The target was a lysozyme inhibitor LprI-like N-terminal domain-containing protein from Erwiniaceae, and the sequence used may represent a single domain of it. The binder, a nanobody (VHH), faced a site formed mostly by helices, with some loop residues. Every structure and outcome described here was computed, and none was measured.

Target sequence: MKKIVLLAMVASLYQVSAFAKDDCNNATSDAEINACYKASKADAEKQLNQEYGNAKKRIDAEYSASPADLQSYTSTLTESQRGWLKYRDGQCNLESFMAEKGTITHDTLTDKCVARIDLDRVEQLKAIPYE

Starting nanobody: DVQLVESGGGVVQPGGSLRLSCVASGYTNSFYGFGWYRQAPGKEREKVAHIFLGSDTSYADSAKGRFTISRDESKNTVYLQMNSLRPEDTAAYYCRAINLNTFRSYWGQGTLVTVSS

Predicted structure:
Amino acid sequence: MKKIVLLAMVASLYQVSAFAKDDCNNATSDAEINACYKASKADAEKQLNQEYGNAKKRIDAEYSASPADLQSYTSTLTESQRGWLKYRDGQCNLESFMAEKGTITHDTLTDKCVARIDLDRVEQLKAIPYE
Amino acid sequence: DVQLVESGGGVVQPGGSLRLSCVASGYTNSFYGFGWYRQAPGKEREKVAHIFLGSDTSYADSAKGRFTISRDESKNTVYLQMNSLRPEDTAAYYCRAINLNTFRSYWGQGTLVTVSS
């Protein structure tokens, strides 16, 4: 039962990542390309929020017997995440810069960039806490 | 590999018109932007026009009102209609494709436009 659920979740994760990336490359119209990257961003945002919560739970488990370390590690993660968010927004403004704001191209480039950087951050968050 | 082949350049009198064509091939997906650039002798290459998704177009100030960029996806062709040509439009004109996934650019070999009497 638990092993089957884990396999289903892994397969679902594989499908989402491959589906979003491959489908966007195979889209045949401007509207389909835009919708694909919008969905890719929404999925990446969901994964980011879930993994950030998972990382906090792992930190709680690791430092439950040391309240000072728990507070310090959690505070550091919070500040790291805020700094990372400023980086993400700046980078995605750079990547969408060639297209005028309010156009389908600008929105598509922004969503594509946010999805990519979010998934990179998810991998970093999976490693927390270090030890 | 994306390949771009320009055509339609030539010699034309001031006030005349030319239509440049750029046939594009070798796409792996449809997420590309296209543009026309030009370079006069002794000058830097400059943007003339580009066309992005949703037929979003942009023009250099020197081209506004005289030049029109358009795309026919059924022929994989990008056009630059140039009207009211002036001697200062004399340049080599280059087609550019931009892969919007990687931001890599591809260039054609160029086509010469000479505006003189």

Numbering ran sequentially along each chain, without an antibody scheme. The site took in the target's Asp22 to Tyr37 stretch and a second region from Glu95 to Lys112. Each candidate was compared with the parent, the best design up to that point.

## Candidate 1: position 30

Replacing the binder's Ser30 with Arg, in CDR1, was predicted to be neutral. Serine had only grazed the target's Asn25, Ala27 and Ile33, whereas arginine lay against Asn25. That closer contact brought no evident advantage, and the parent was retained.

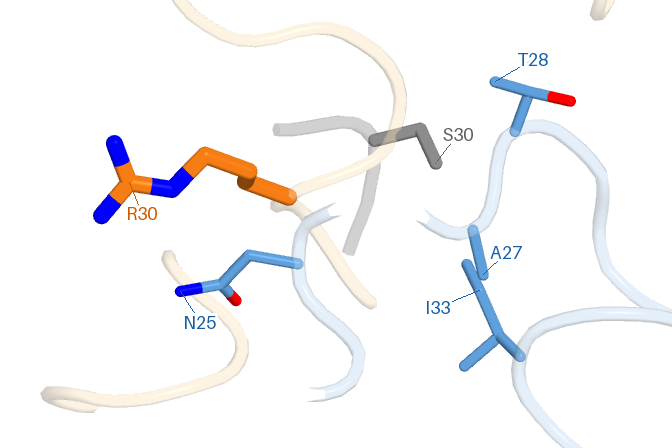
Ser30 to Arg near the target's Asn25, Ala27, Thr28 and Ile33, with the old side chain gray, the new one orange and target residues blue. The close-ups each come from a single predicted structure, whose polar contacts are dashed; only those that persist from model to model count as bonds in the text.

## Candidate 2: positions 31 and 33

Two CDR1 replacements, Phe31 to Thr and Gly33 to Ile, were together predicted to boost binding, and the candidate became the parent. Phenylalanine had touched the target's Ile33, Tyr37, Thr108, Leu109 and Lys112; the smaller threonine kept Ile33 and hydrogen-bonded to Asn25. Where glycine had made no steady contact, isoleucine reached the target's Met98, Thr105 and Leu109, a largely nonpolar patch suited to its side chain.

The pose shifted, bringing the binder's Phe52 against the target's Asp30, Ile33 and Thr108, while hydrogen bonds to Thr105 and Tyr37 were lost. Neither replacement could be credited alone.

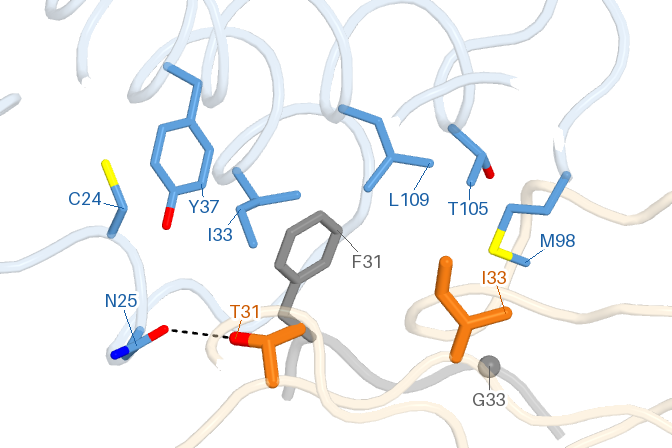
Phe31 to Thr and Gly33 to Ile, with the target's Asn25, Ile33, Tyr37, Met98, Thr105 and Leu109.

## Candidate 3: position 103

With Phe103 to Trp in CDR3, the candidate outperformed the parent in silico and succeeded it. Both rings rested against the target's Glu95 and Leu109, and the binder's His50 gained contact with the target's Met98. The larger indole may have covered the same surface more fully.

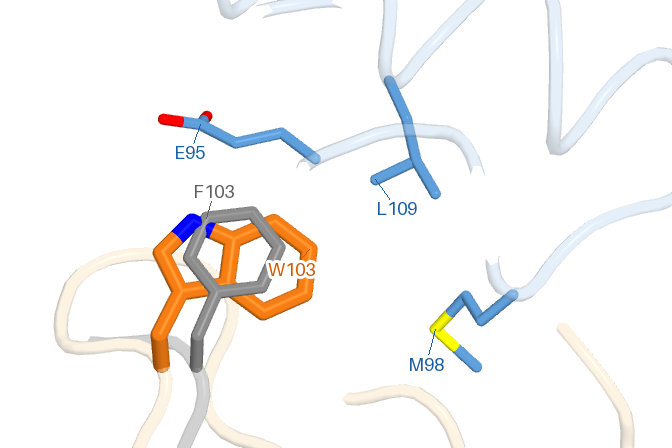
Phe103 to Trp beside the target's Glu95, Met98 and Leu109.

## Candidate 4: positions 53 and 56

The CDR2 pair Leu53 to Ile and Asp56 to Ser was predicted to be strongly deleterious and was discarded. Leucine had touched the target's Thr28, Ser29 and Ile33, with a backbone hydrogen bond to Asp30; isoleucine kept only Ile33. Aspartate had hydrogen-bonded to the backbone of the target's Ile104 and Thr105. Serine lost those bonds, although it still bonded to Thr105 and Asp30 and removed a like charge near the latter. The pose shifted, and the lost contacts at either position may have outweighed the electrostatic relief.

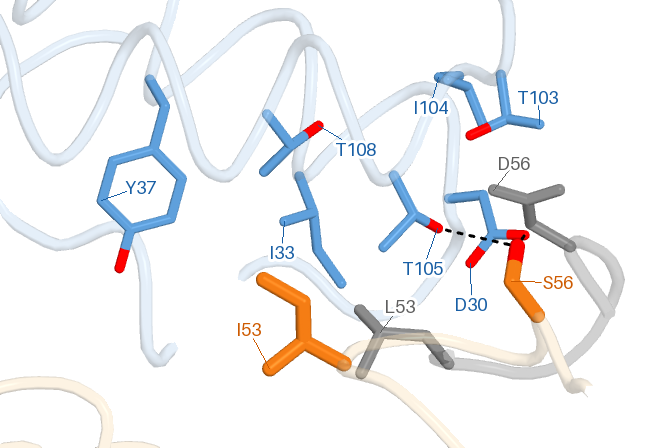
Leu53 to Ile and Asp56 to Ser, with the target's Asp30, Ile33, Ile104 and Thr105 among the residues drawn.

## Candidate 5: position 29

Asn29 to Tyr, in CDR1, was predicted to diminish binding and was not kept. The asparagine's backbone had hydrogen-bonded to the target's Asn25, whereas tyrosine found no steady partner. The bulky ring may have altered how the loop lay.

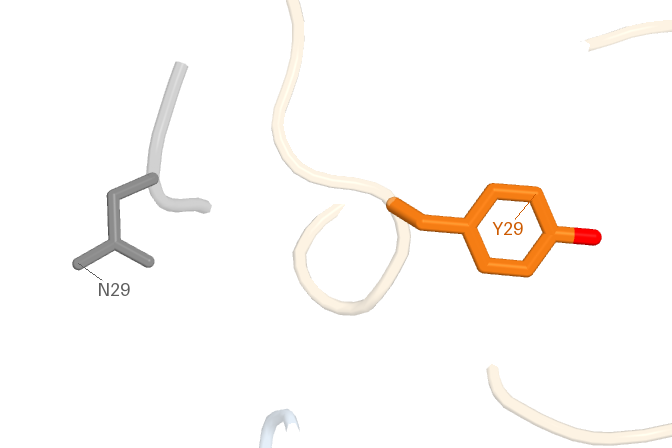
Asn29 to Tyr, with the old binder laid onto the new pose and no target residue close enough to be drawn.

## Candidate 6: position 52

Changing Phe52 to Ile in CDR2 was predicted to be very harmful, so the parent stood. The ring had lain against the target's Asp30, Ile33, Thr105 and Thr108, bridging both parts of the site. With isoleucine, the binder could not be placed reliably, suggesting that hydrophobicity alone could not substitute for the broad, flat ring.

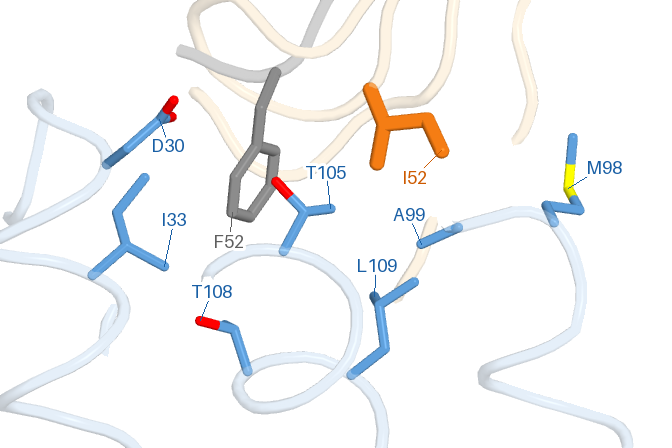
Phe52 to Ile, with nearby target residues including Asp30, Ile33, Thr105 and Thr108.

## Candidate 7: positions 52 and 98

A candidate combining Phe52 to Lys with Ile98 to Tyr, in CDR3, underperformed severely in silico and was dropped. No trustworthy arrangement of the complex emerged. Lysine put a flexible, charged chain in place of the bridging ring, and tyrosine added bulk where isoleucine had touched the target's Met98. Either could have been responsible.

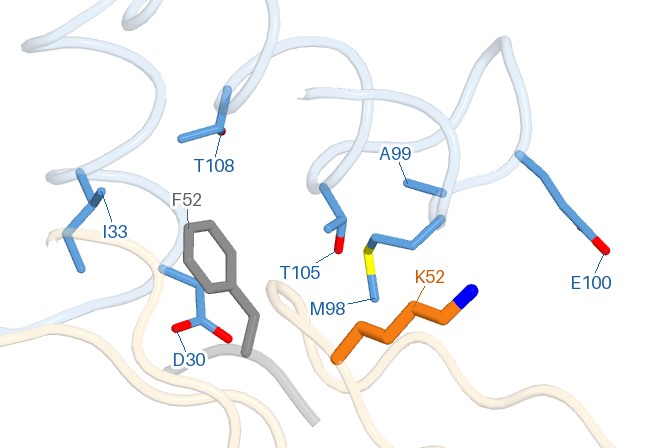
Phe52 to Lys amid target residues including Asp30, Ile33, Met98, Glu100 and Thr105.

## Candidate 8: positions 29 and 101

Asn29 to Ser, together with Asn101 to Tyr in CDR3, was predicted to diminish binding sharply and was rejected. In the parent, Asn29 bonded through its backbone to the target's Asn25, and Asn101 only brushed the target's Asn25 and Lys112. The new binding mode was uncertain, and those modest contacts did not explain so large a loss.

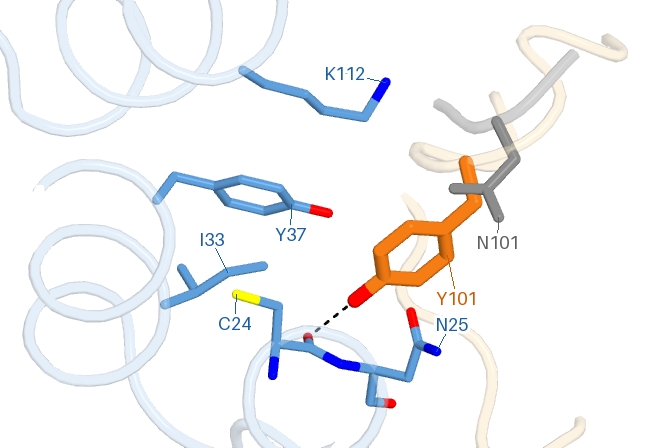
Asn101 to Tyr near the target's Cys24, Asn25, Ile33, Tyr37 and Lys112.

## Candidate 9: positions 54 and 103

Gly54 to Arg in CDR2 and Trp103 to Met were jointly predicted to be deleterious, leaving the parent in place. Arginine preserved glycine's backbone bond to the target's Asp30 and added a bond to the backbone of Thr28. Methionine kept the target's Leu109 but lost Glu95, and the binder's Ile33 exchanged the target's Met98 for Leu109. Losing the indole was a plausible, though unisolated, cause.

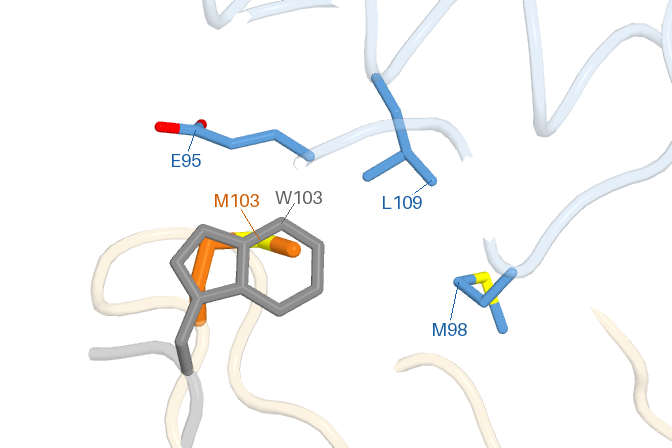
Trp103 to Met alongside the target's Glu95, Met98 and Leu109.

## Candidate 10: positions 30 and 103

The candidate carrying Ser30 to Asp and Trp103 to Phe underperformed in silico and was set aside. Aspartate, like serine, scarcely reached the target's Asn25, and the binder's Asn29 lost its bond to that residue. Phenylalanine retained the target's Glu95 but not Leu109. This agreed with the earlier preference for tryptophan, although the added charge may have contributed.

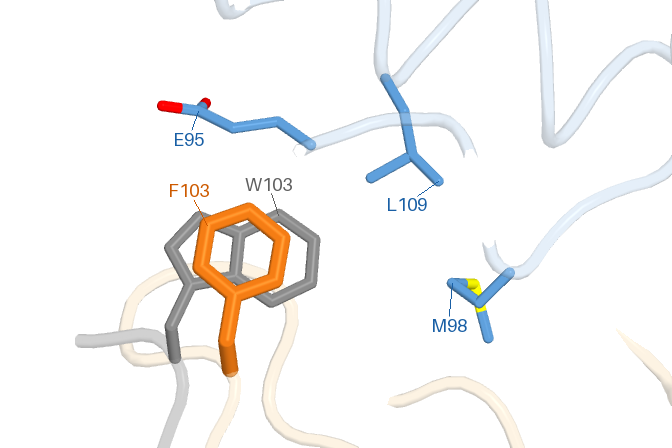
Trp103 to Phe, shown with the target's Glu95, Met98 and Leu109.

## Candidate 11: positions 29 and 103

Asn29 to Gly with Trp103 to Gly was predicted to be highly harmful and went no further. The modelled complex was too uncertain to interpret. Glycine removed the ring that had covered the target's Glu95 and Leu109, and may also have loosened the CDR1 backbone that bonded to Asn25.

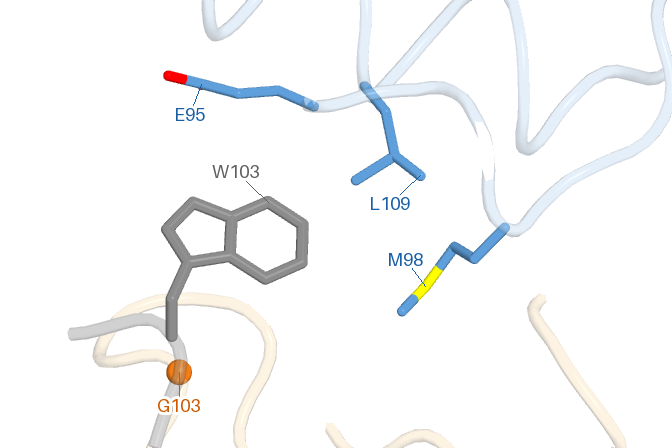
Trp103 to Gly next to the target's Glu95, Met98 and Leu109.

## Candidate 12: position 98

Shortening the binder's Ile98 to Val was predicted to be harmless but no improvement, so the parent remained. Valine gave up steady contact with the target's Met98, while the binder's Ile33 gained the target's Leu109. The lost contact was apparently dispensable, or was offset by the new one.

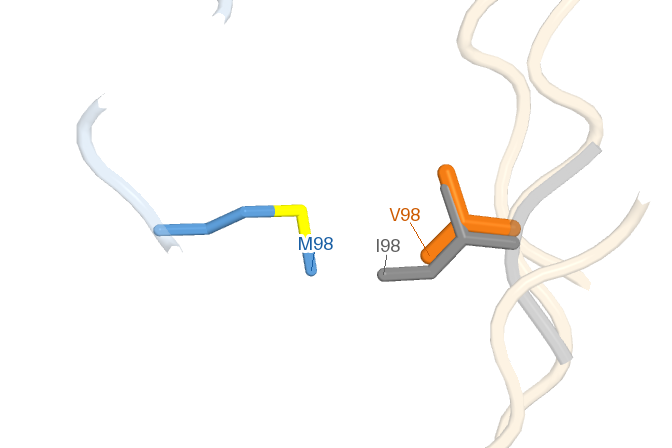
The binder's Ile98 to Val beside the target's Met98.

## Candidate 13: position 56

Asp56 to Leu was predicted to be severely deleterious and was not carried forward. No dependable pose was obtained. Aspartate had hydrogen-bonded to the target's Thr105 and to the backbone of Ile104 and Thr105, which the similarly sized but nonpolar leucine side chain could not do. Those bonds probably mattered more than any repulsion from the target's Asp30.

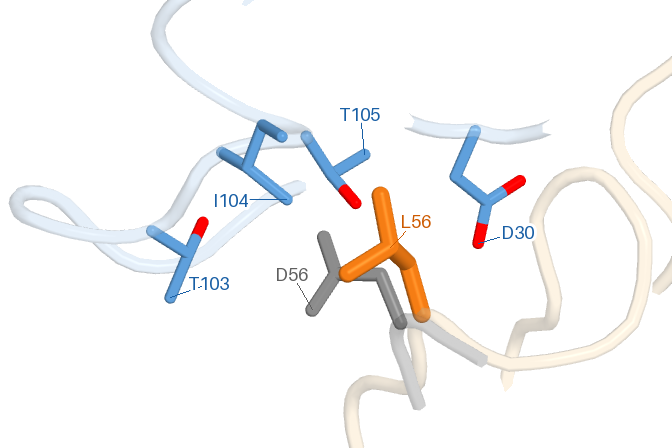
Asp56 to Leu with the target's Asp30, Thr103, Ile104 and Thr105.

## Candidate 14: positions 53 and 103

Combining Leu53 to Phe with Trp103 to Tyr gave a candidate that underperformed greatly in silico and was abandoned. The binder's placement became unreliable. Phenylalanine may have crowded the space that leucine filled beside the target's Thr28, Ser29 and Ile33, while tyrosine offered a smaller ring to Glu95 and Leu109. Their effects could not be separated.

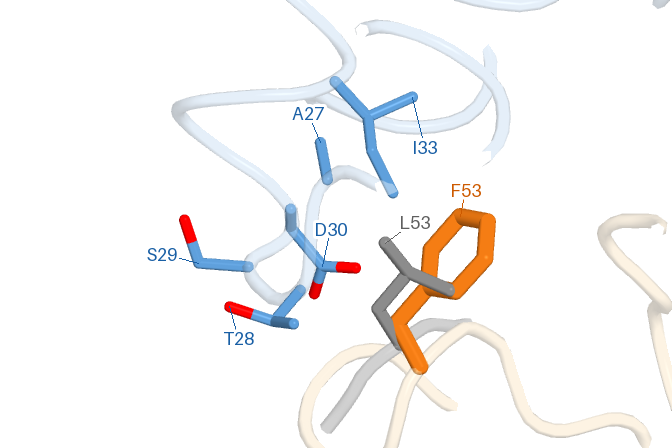
Leu53 to Phe near the target's Ala27, Thr28, Ser29, Asp30 and Ile33.

## Candidate 15: position 52

Phe52 to Tyr was predicted to be harmful, and phenylalanine stayed. Tyrosine hydrogen-bonded to the backbone of the target's Met98 and touched Met98 and Thr105, but left Asp30, Ile33 and Thr108. The pose shifted, and CDR1 lost contacts with the target's Asn25 and Ile33. Accommodating the hydroxyl seemed to cost more than the new bond returned.

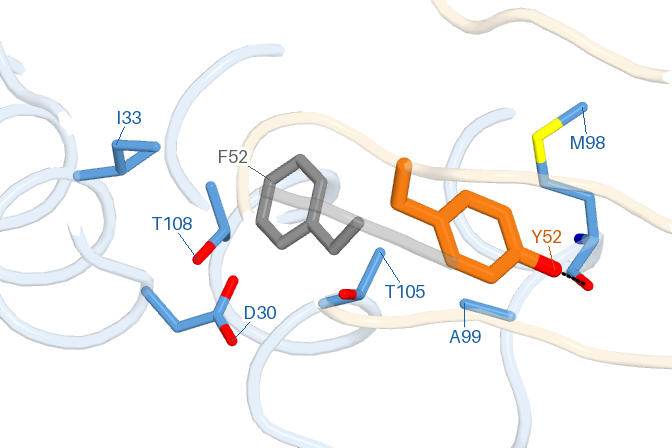
Phe52 to Tyr among target residues including Asp30, Ile33, Met98, Thr105 and Thr108.

## Candidate 16: position 55

Exchanging Ser55 for Phe in CDR2 was predicted to diminish binding greatly, and the parent was kept. Serine had hydrogen-bonded to the target's Asp30 through both backbone and side chain. Phenylalanine, which yielded no credible pose, presumably set a bulky nonpolar group against a carboxylate that needed hydrogen-bond donors.

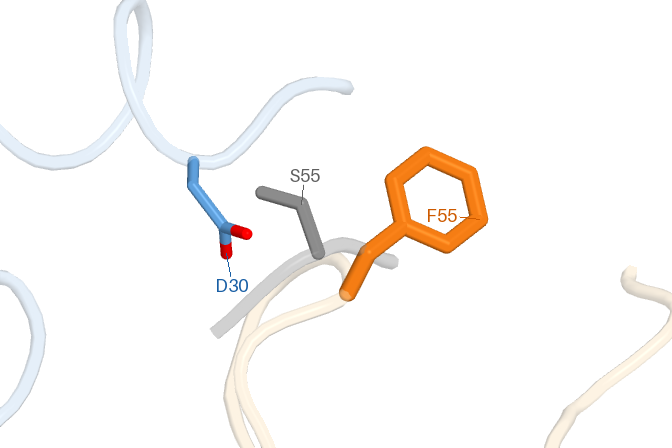
Ser55 to Phe beside the target's Asp30.

## Candidate 17: position 100

Leu100 to Ile, in CDR3, was predicted to be beneficial and was adopted into the parent. Isoleucine kept leucine's contact with the target's Leu109 and its backbone bond to Lys112, and also nestled against Lys112. Its earlier branch point may have suited the nonpolar stem of that lysine. A backbone bond from the binder's Thr31 to the target's Asn25 was lost.

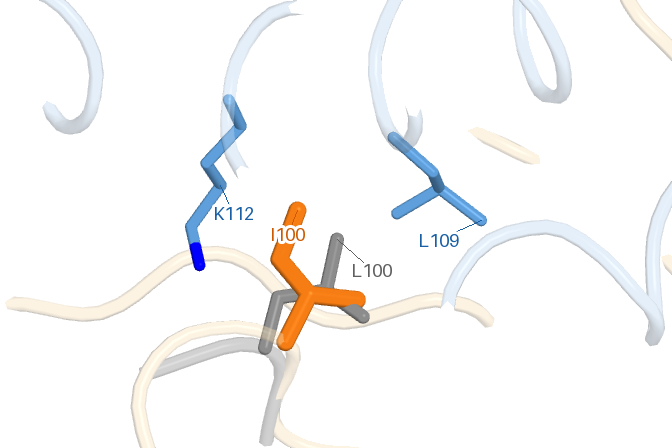
Leu100 to Ile with the target's Leu109 and Lys112.

## Candidate 18: position 52

Phe52 to His was predicted to be markedly deleterious and was rejected. The prediction settled on no convincing pose. Although aromatic, histidine was probably too small and polar to reproduce phenylalanine's contacts with the target's Asp30, Ile33, Thr105 and Thr108.

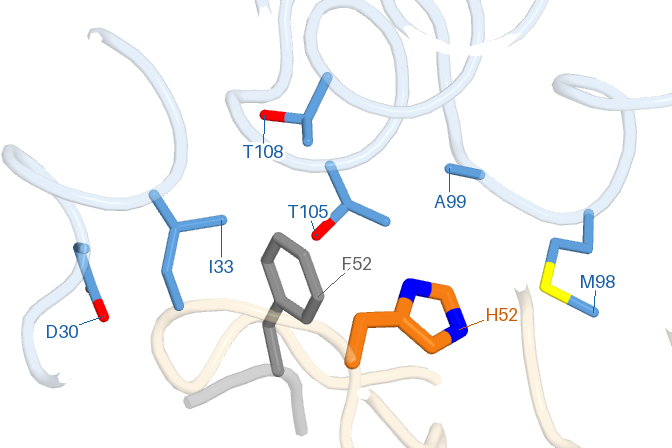
Phe52 to His, with surrounding target residues including Asp30, Ile33, Thr105 and Thr108.

## The resulting design and its interface

The best design was candidate 17, carrying Phe31 to Thr, Gly33 to Ile, Leu100 to Ile and Phe103 to Trp. It far outperformed the starting nanobody in silico, although its interface was predicted with only moderate confidence.

Final nanobody: DVQLVESGGGVVQPGGSLRLSCVASGYTNSTYIFGWYRQAPGKEREKVAHIFLGSDTSYADSAKGRFTISRDESKNTVYLQMNSLRPEDTAAYYCRAININTWRSYWGQGTLVTVSS

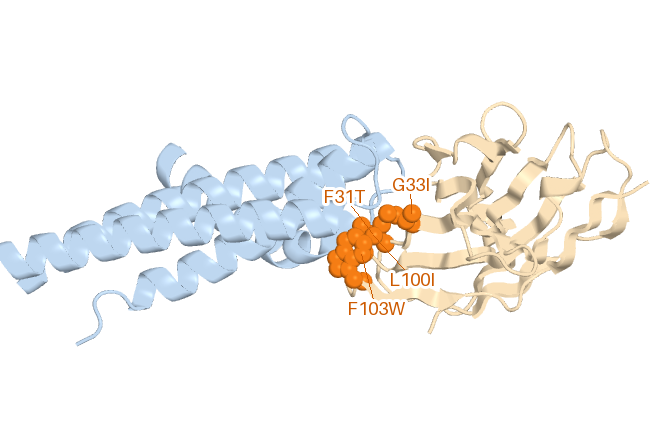
The whole final complex, with the target pale blue, the binder pale orange and side chains that differ from the start as orange spheres.

The predictions favored a conserved CDR2. Phenylalanine at binder position 52 bridged the site and outperformed isoleucine, tyrosine and histidine. The backbone of binder residues 53 to 56 bonded to the target's Asp30, with Leu53 adding nonpolar contact. Position 55 suited a small hydrogen-bond donor such as serine, and position 56 an aspartate able to engage the backbone of the target's Ile104 and Thr105.

Elsewhere in the binder, the predictions favored tryptophan at 103 against the target's Glu95 and Leu109, and isoleucine at 100 against Leu109 and Lys112. Threonine at 31 and isoleucine at 33, facing the target's Asn25 and Met98 respectively, were supported only as a pair. The binder's positions 30 and 98 tolerated arginine and valine, respectively, without gain. The changes to avoid, by these predictions, were replacing Phe52, putting nonpolar side chains at 55 or 56, placing tyrosine at 29 and, on evidence largely from combined replacements, shrinking Trp103.